Engineer: The target is an N-acetyltransferase from Paenibacillus: MDRIRKMNVEDASLIAGWQYPEPYDLYSMDGSEEDIAELLNGDYVSARDDEGRLIGFYCTGISARVPGGYEAGIYDDNTLIDFGLGMKPKLTGQGHGVRFVEEGMGYVQTVFPGRGMRLVVAAFNGRAIRVYEKIGFRSICSFISLVNGVETEFICMVNDNAQLAPNTP

The starting minibinder is: MSEEEMRSLAKELAEARYQGDNKAVRRLLRQIVDGVRAAEDPEELLERAKEAVREEAEEYGREHGLNEKVADDLVERVDAIVHGQ

Backbone model:
């Protein structure tokens, strides 16, 4: 079964309507046509479970970037693939995070073989940070990016081993 | 879409991006895309839109002492949305 699919209108409509509870509500979209258009811009894929149910999305490239990252210089390293993701709200906090992130990394490795990965995560999101650390991401800096005009601390994390399979000691 | 309208949208888009107002960014991108797709010469208007967005974002960055590479970010976003579904 194809667990990762090119984003389509049906999945984009569902994802655009997802609402995350505080403090994660900065990740929520509002279901608008504009949100659907973003999800259909070519940078996004949908993710499904073994039963074919929509469980999340991944994105790569410019769509995963935040403006404060430019000030912090984290995007100067063009050897890394910018990686973004979102899990269905009802599935968050239930022990699915490691597998969900691992599958997204596998996708990125398939599309961009040999490349390391970069992500940014709000510093308050300790749950996500712990998941990324378990998988081999390392924090390299923190920086401020505005979210709706409000200074928000983000952490830049990197997995600079492009071979994500455990093939080294 | 008039040159004045495009320039106004580009300025608002630049401000929204630097402020991290993602909803406004998406709304303004959609407005630009709709204008481009409705034009007699969409490819010409797209290139004019990208130029306006670049210029306004670079000006905003200079005015506020911020990294001007956000201009490249926005130009790529305009292109991606126009060529998306």
């Amino acid at each position: 079964m194809d667990r990762i699919r090119k984003m389509n209108v049906e999945d984009a409509s569902l994802i655009a309507g997802w609402q995350y509870p505080e403090p994660y509500d900065l990740y929520s979209m509002d279901g608008s046509e504009e949100d659907i258009a973003e999800l259909l811009n070519g940078d996004y894929v949908s993710a499904r479970d073994d039963e074919g149910r929509l469980i999340g999305f991944y994105c790569t490239g410019i769509s995963a970037r935040v403006p404060g990252g430019y000030e912090a210089g984290i995007y100067d390293d063009n050897t890394l693939i910018d990686f973004g993701l979102g899990m269905k709200p009802k599935l968050t906090g239930q022990g699915h995070g490691v597998r969900f992130v691992e599958e997204g990394m596998g996708y990125v490795q398939t599309v961009f073989p040999g490349r390391g990965m970069r992500l940014v995560v709000a510093a308050f999101n300790g749950r996500a940070i712990r998941v990324y650390e378990k998988i081999g991401f390392r924090s390299i800096c923190s920086f401020i990016s505005l979210v709706n005009g409000v200074e928000t601390e983000f952490i830049c994390m990197v997995n600079d081993n492009a071979q994500l399979a455990p093939n080294t000691p | 879409m008039s040159e004045e309208e495009m320039r106004s949208l580009a300025k608002e888009l630049a401000e929204a991006r630097y402020q991290g107002d993602n909803k406004a960014v998406r709304r303004l991108l959609r407005q630009i895309v709709d204008g481009v797709r409705a034009a007699e010469d969409p490819e010409e208007l797209l290139e004019r839109a990208k130029e306006a967005v670049r210029e306004e974002a670079e000006e905003y960055g200079r005015e506020h002492g911020l990294n001007e590479k956000v201009a490249d970010d926005l130009v790529e976003r305009v292109d991606a949305i126009v060529h998306g579904q």

Analyst: Every structure and binding outcome here is a computed prediction, not a measurement.

Engineer: With arginine 27 to histidine and arginine 77 to leucine, does the binder bind more tightly?

Analyst: No, predicted binding is far weaker, and no reliable pose emerges. Arg27, in helix 2, only grazes target Glu34, while Arg77, in helix 4, rests on target Ile62 and hydrogen-bonds to its backbone. Leucine's side chain cannot make that bond, though either change could be responsible.

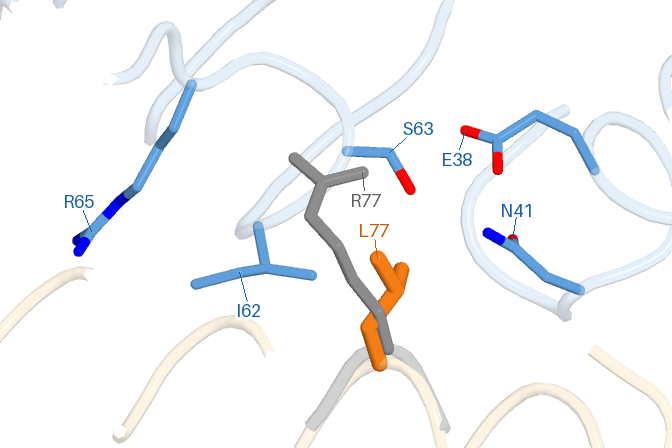
Arginine 77 to leucine, overlaid on the earlier pose near target Ile62 and Arg65, with the old side chain gray, the new orange and the target blue. Only one of the repeated predictions is pictured each time, with dashes for its possible hydrogen bonds; the discussion ignores those that don't recur across predictions.

Engineer: Would leucine 66 to tyrosine improve our hit?

Analyst: No, it is a large predicted setback. Loop residue Leu66 lies against target Glu71. The variant has no dependable placement, perhaps because the ring is too bulky there.

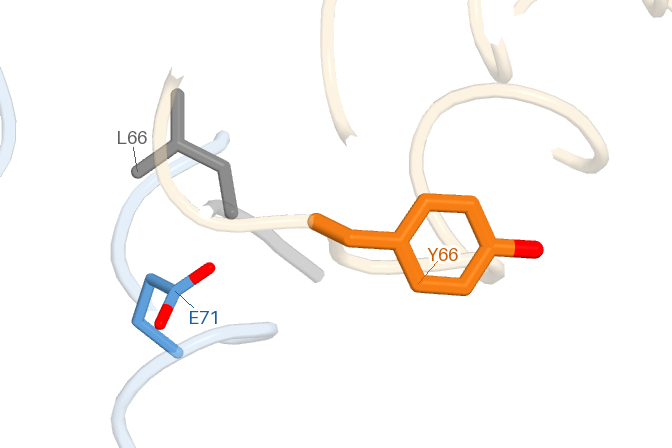
Leucine 66 to tyrosine, overlaid on the earlier pose beside target Glu71.

Engineer: I only have budget for improvements. Does arginine 26 to isoleucine qualify?

Analyst: It doesn't; predicted binding falls sharply, leaving the pose uncertain. From helix 2, Arg26 contacts target Met29, Glu34, Asp35 and Glu38, forming a salt bridge with Asp35. A hydrocarbon side chain probably suits that acidic patch poorly.

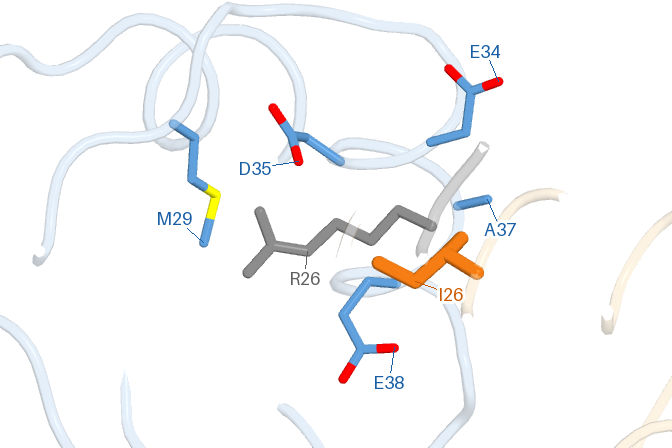
Arginine 26 to isoleucine near target Glu34, Asp35 and Glu38.

Engineer: Is binding lower or higher after arginine 26 to proline?

Analyst: Much lower, in the prediction. Pro26 touches only target Glu34, and a new salt bridge from binder Arg77 to target Glu38 doesn't compensate. Proline may also strain the helix.

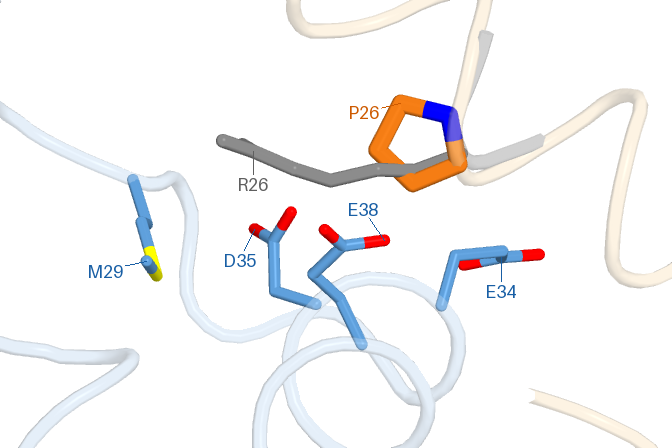
Arginine 26 to proline near target Glu34 and Asp35.

Engineer: Tell me if arginine 26 to lysine with isoleucine 81 to leucine compromises binding.

Analyst: Yes, severely, as modelled. Lys26 forms salt bridges with target Asp35 and Glu38, and Leu81, in helix 4, adds target Asn41 to its Ala37 contact. But binder Gln19 loses its backbone bonds to target Asn148 and Gly149. Keeping the charge isn't enough in this pairing.

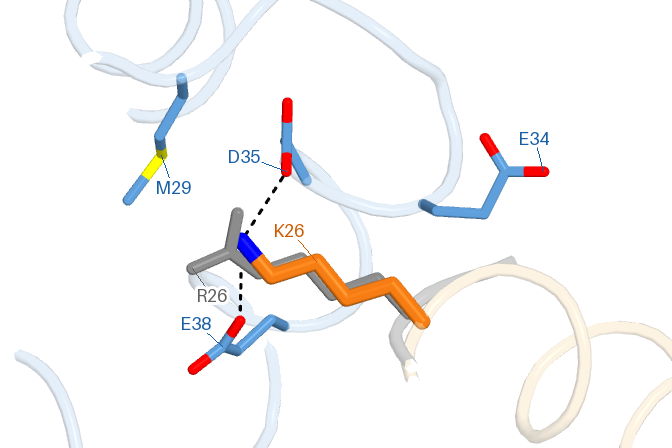
Arginine 26 to lysine near target Asp35 and Glu38.

Engineer: Does arginine 26 to glutamine with aspartate 73 to tyrosine bind more tightly than the running best?

Analyst: No, expected binding is far weaker, with no trustworthy pose. Besides removing Arg26's charge, this replaces Asp73, in helix 4, which touches target Ile62 and hydrogen-bonds to target Tyr70. Either loss could matter.

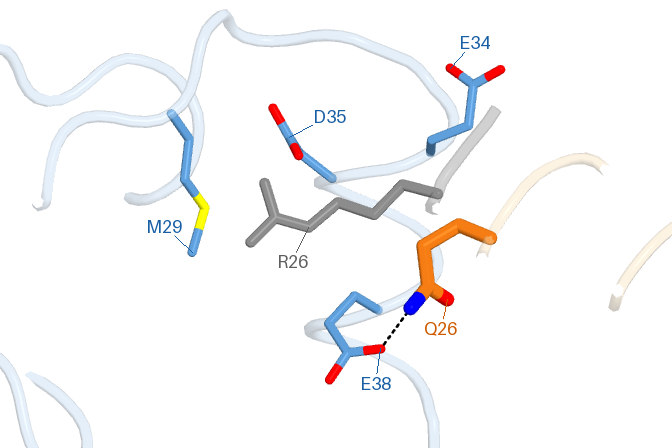
Arginine 26 to glutamine near target Glu34, Asp35 and Glu38.

Engineer: Would aspartate 21 to methionine improve our hit?

Analyst: Yes, it is a predicted improvement and becomes the running best. Both loop residues only brush target Asn148, while binder Ala80 gains contact with target Asn41. The contacts explain little; shedding negative charge against an acidic target may help.

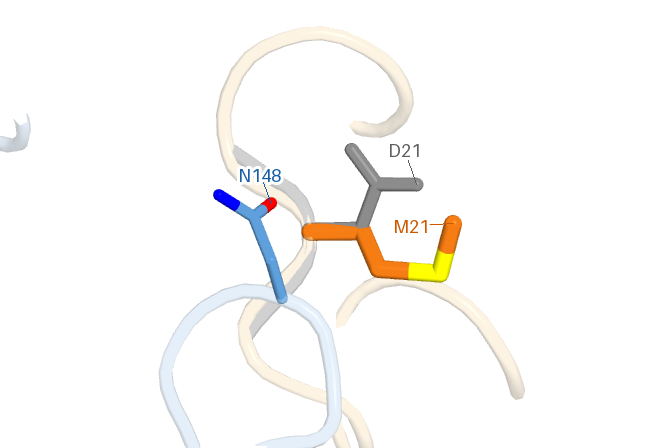
Aspartate 21 to methionine beside target Asn148.

Engineer: Does glycine 84 to leucine earn a place in the budget?

Analyst: It doesn't; predicted binding goes down. Leu84, in the binder's tail, presses on target Leu40 and Asn41, which glycine hardly reaches. However, binder Gln85 and Arg77 lose hydrogen bonds to the backbone of target Leu40 and Arg65, respectively, and Ala80 leaves Asn41. The bulk may displace its neighbors.

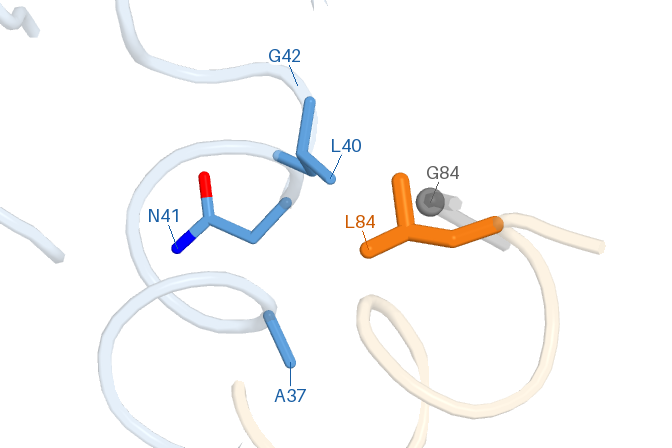
Glycine 84 to leucine near target Leu40 and Asn41.

Engineer: Is binding lower or higher after arginine 26 to glutamine with asparagine 67 to histidine?

Analyst: Far lower, by prediction. Gln26 hydrogen-bonds to target Asp35 and Glu38 but offers no salt bridge. In the loop, His67 loses Asn67's bond to the target Tyr70 backbone, and binder Arg30 and Arg77 also lose bonds to target backbone. The changes' effects can't be separated.

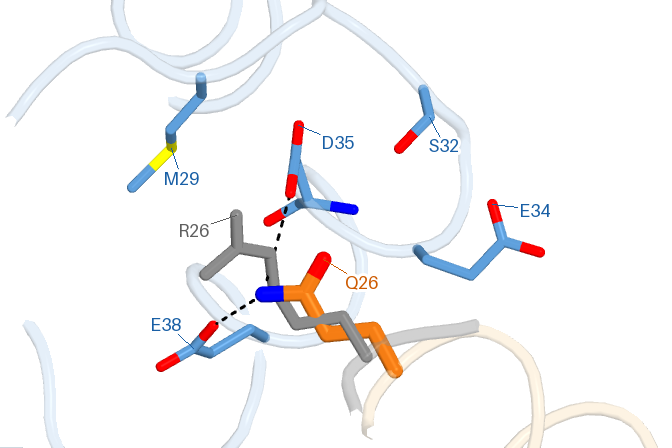
Arginine 26 to glutamine near target Asp35 and Glu38.

Engineer: Tell me if valine 33 to arginine with alanine 80 to lysine compromises binding.

Analyst: It doesn't; it strengthens predicted binding, and both changes join the running best. Lys80, in helix 4, trades alanine's contact with target Asn41 for packing on Ile62 and a salt bridge to Asp43. Arg33, in helix 2, just skims target Ala37. Binder Arg30 gains a salt bridge to target Glu34, though Gln19 loses its bond to target Asn148. Added positive charge plausibly helps, but neither change is isolated.

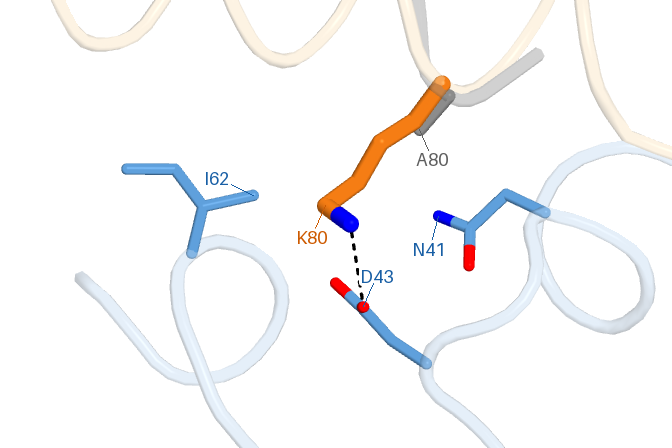
Alanine 80 to lysine near target Asn41, Asp43 and Ile62.

Engineer: Does arginine 26 to histidine with arginine 30 to methionine bind more tightly?

Analyst: No, predicted binding is essentially unchanged. His26 swaps the salt bridge to target Asp35 for a hydrogen bond. Met30, also in helix 2, gives up salt bridges to target Glu33 and Glu34 but lies against both and reaches Ala37. That packing may offset the losses, so Arg26 is replaceable in this combination.

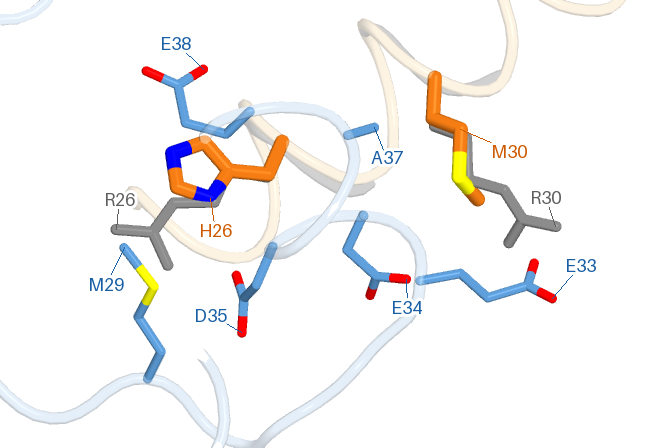
Arginine 26 to histidine and arginine 30 to methionine near target Glu33, Glu34, Asp35 and Ala37.

Engineer: Would lysine 23 to glutamate be an improvement?

Analyst: No, it's a lateral change in the model. This helix 2 position loses its salt bridge to target Asp30 and puts negative charge near Asp30, Glu34 and Asp35. The contacts don't explain why that is tolerated.

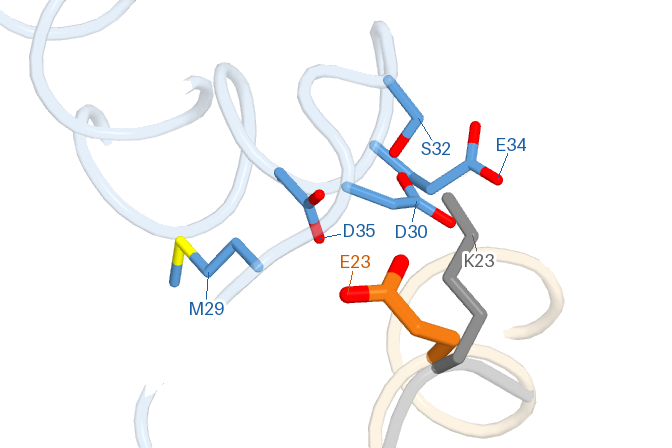
Lysine 23 to glutamate near target Asp30, Glu34 and Asp35.

Engineer: Does arginine 33 to proline with isoleucine 81 to valine qualify for the budget?

Analyst: It doesn't; expected binding drops. Neither new residue keeps contact with target Ala37, and binder Arg27 and Arg30 lose interactions with target Glu34. Proline may distort helix 2, or valine may be too short.

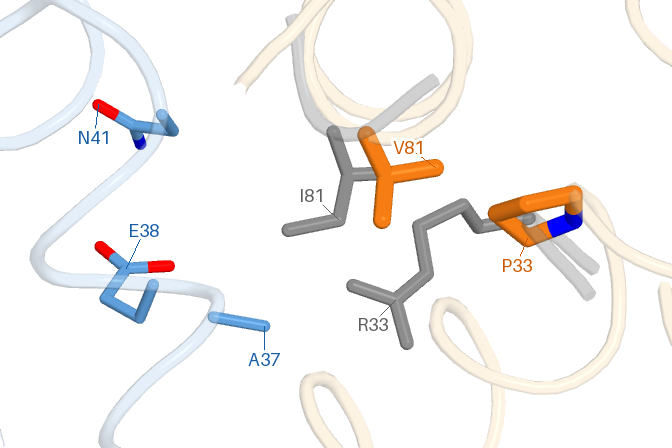
Arginine 33 to proline and isoleucine 81 to valine near target Ala37.

Engineer: Is binding lower or higher after glutamine 19 to glutamate?

Analyst: Neither; it is predicted to be about the same. This helix 1 residue bonds to target Gly149 backbone to backbone, which glutamate also manages.

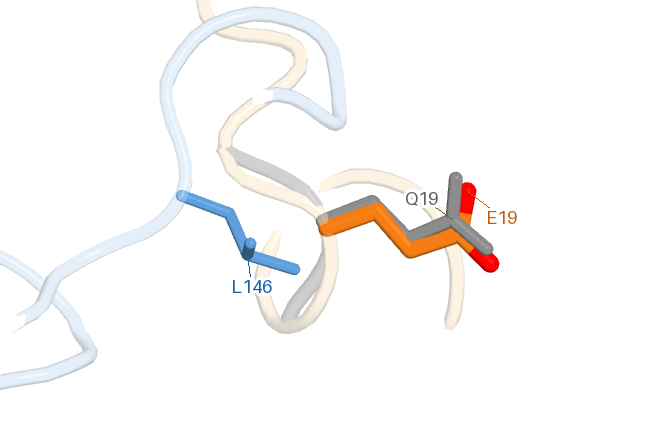
Glutamine 19 to glutamate near target Leu146.

Engineer: Tell me if arginine 17 to histidine with arginine 26 to glutamine compromises binding.

Analyst: Yes, heavily, as computed. His17, in helix 1, touches target Pro67 and Tyr70 but loses arginine's bond to the Arg65 backbone. Gln26 loses target Asp35, and binder Arg77 loses its bonds to target backbone, despite a new salt bridge from binder Asp73 to target Arg65. Glutamine 26 recurs in large setbacks, but never alone.

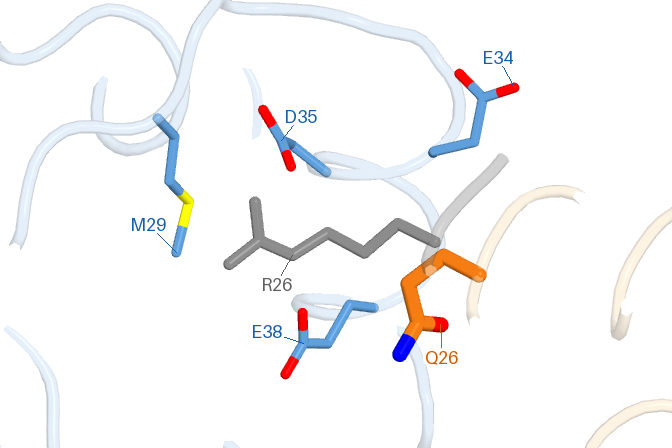
Arginine 26 to glutamine near target Glu34, Asp35 and Glu38.

Engineer: Does glutamate 76 to aspartate bind more tightly?

Analyst: No, modelled binding is essentially unchanged. The shorter side chain, in helix 4, largely withdraws from target Ile62, suggesting that this contact contributes little.

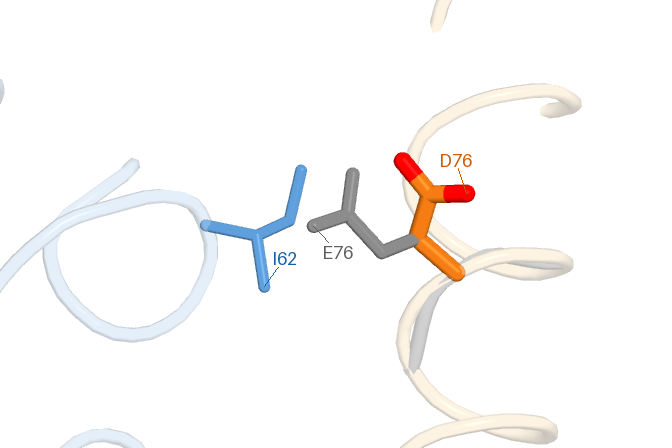
Glutamate 76 to aspartate beside target Ile62.

Engineer: Would arginine 27 to valine improve our hit?

Analyst: No, the prediction is level. Valine still lies against target Glu34, which binder Lys23 now touches too, so charge at 27 seems dispensable.

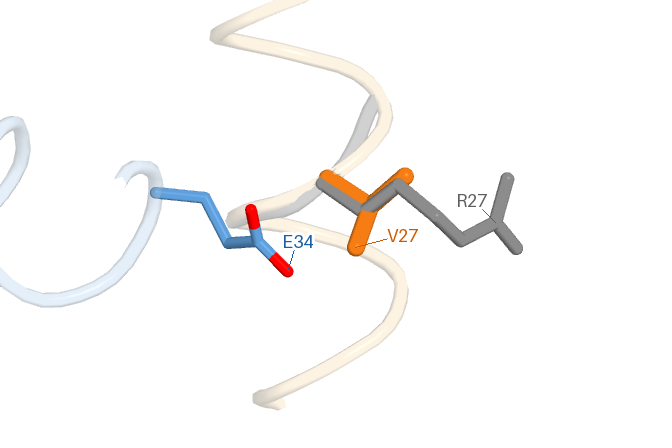
Arginine 27 to valine beside target Glu34.

Engineer: Which design is best overall?

Analyst: The one carrying aspartate 21 to methionine, valine 33 to arginine and alanine 80 to lysine, which is predicted to bind far better than the start: MSEEEMRSLAKELAEARYQGMNKAVRRLLRQIRDGVRAAEDPEELLERAKEAVREEAEEYGREHGLNEKVADDLVERVDKIVHGQ

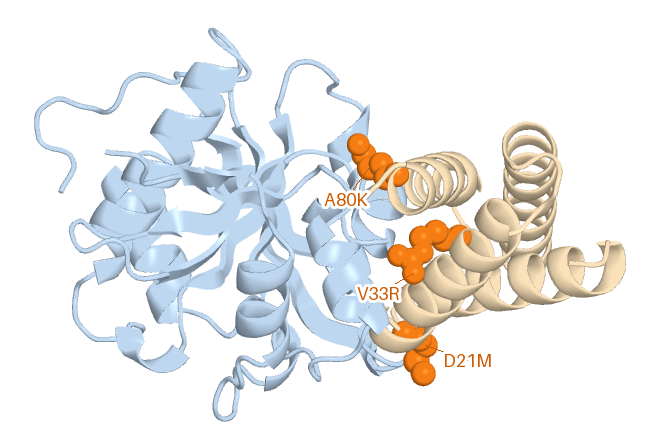
The final complex, with the target pale blue, the binder pale orange and the changed side chains as orange spheres.

Engineer: What does this target want from a binder?

Analyst: The predictions favor polar, largely positive side chains on helix 2, facing the target's acidic Glu33, Glu34, Asp35 and Glu38. Arg26 with Arg30 serves well, although histidine with methionine matches them. On helix 4, they favor keeping Arg77 against the target backbone at Ile62 and Arg65, Lys80 at target Asp43, Asp73 at target Tyr70 and Ile81 on target Ala37. Binder Arg17 and Asn67 also bond to target backbone. Support for these positions comes from paired changes, as it does for Arg33.

Single changes favor methionine over aspartate at binder position 21, leucine over tyrosine at 66 and glycine over leucine at 84. Positions 19, 23, 27 and 76 tolerate the substitutions tried. The predictions argue against isoleucine or proline at 26, probably glutamine there too, and added bulk that gains local contact while costing neighboring hydrogen bonds.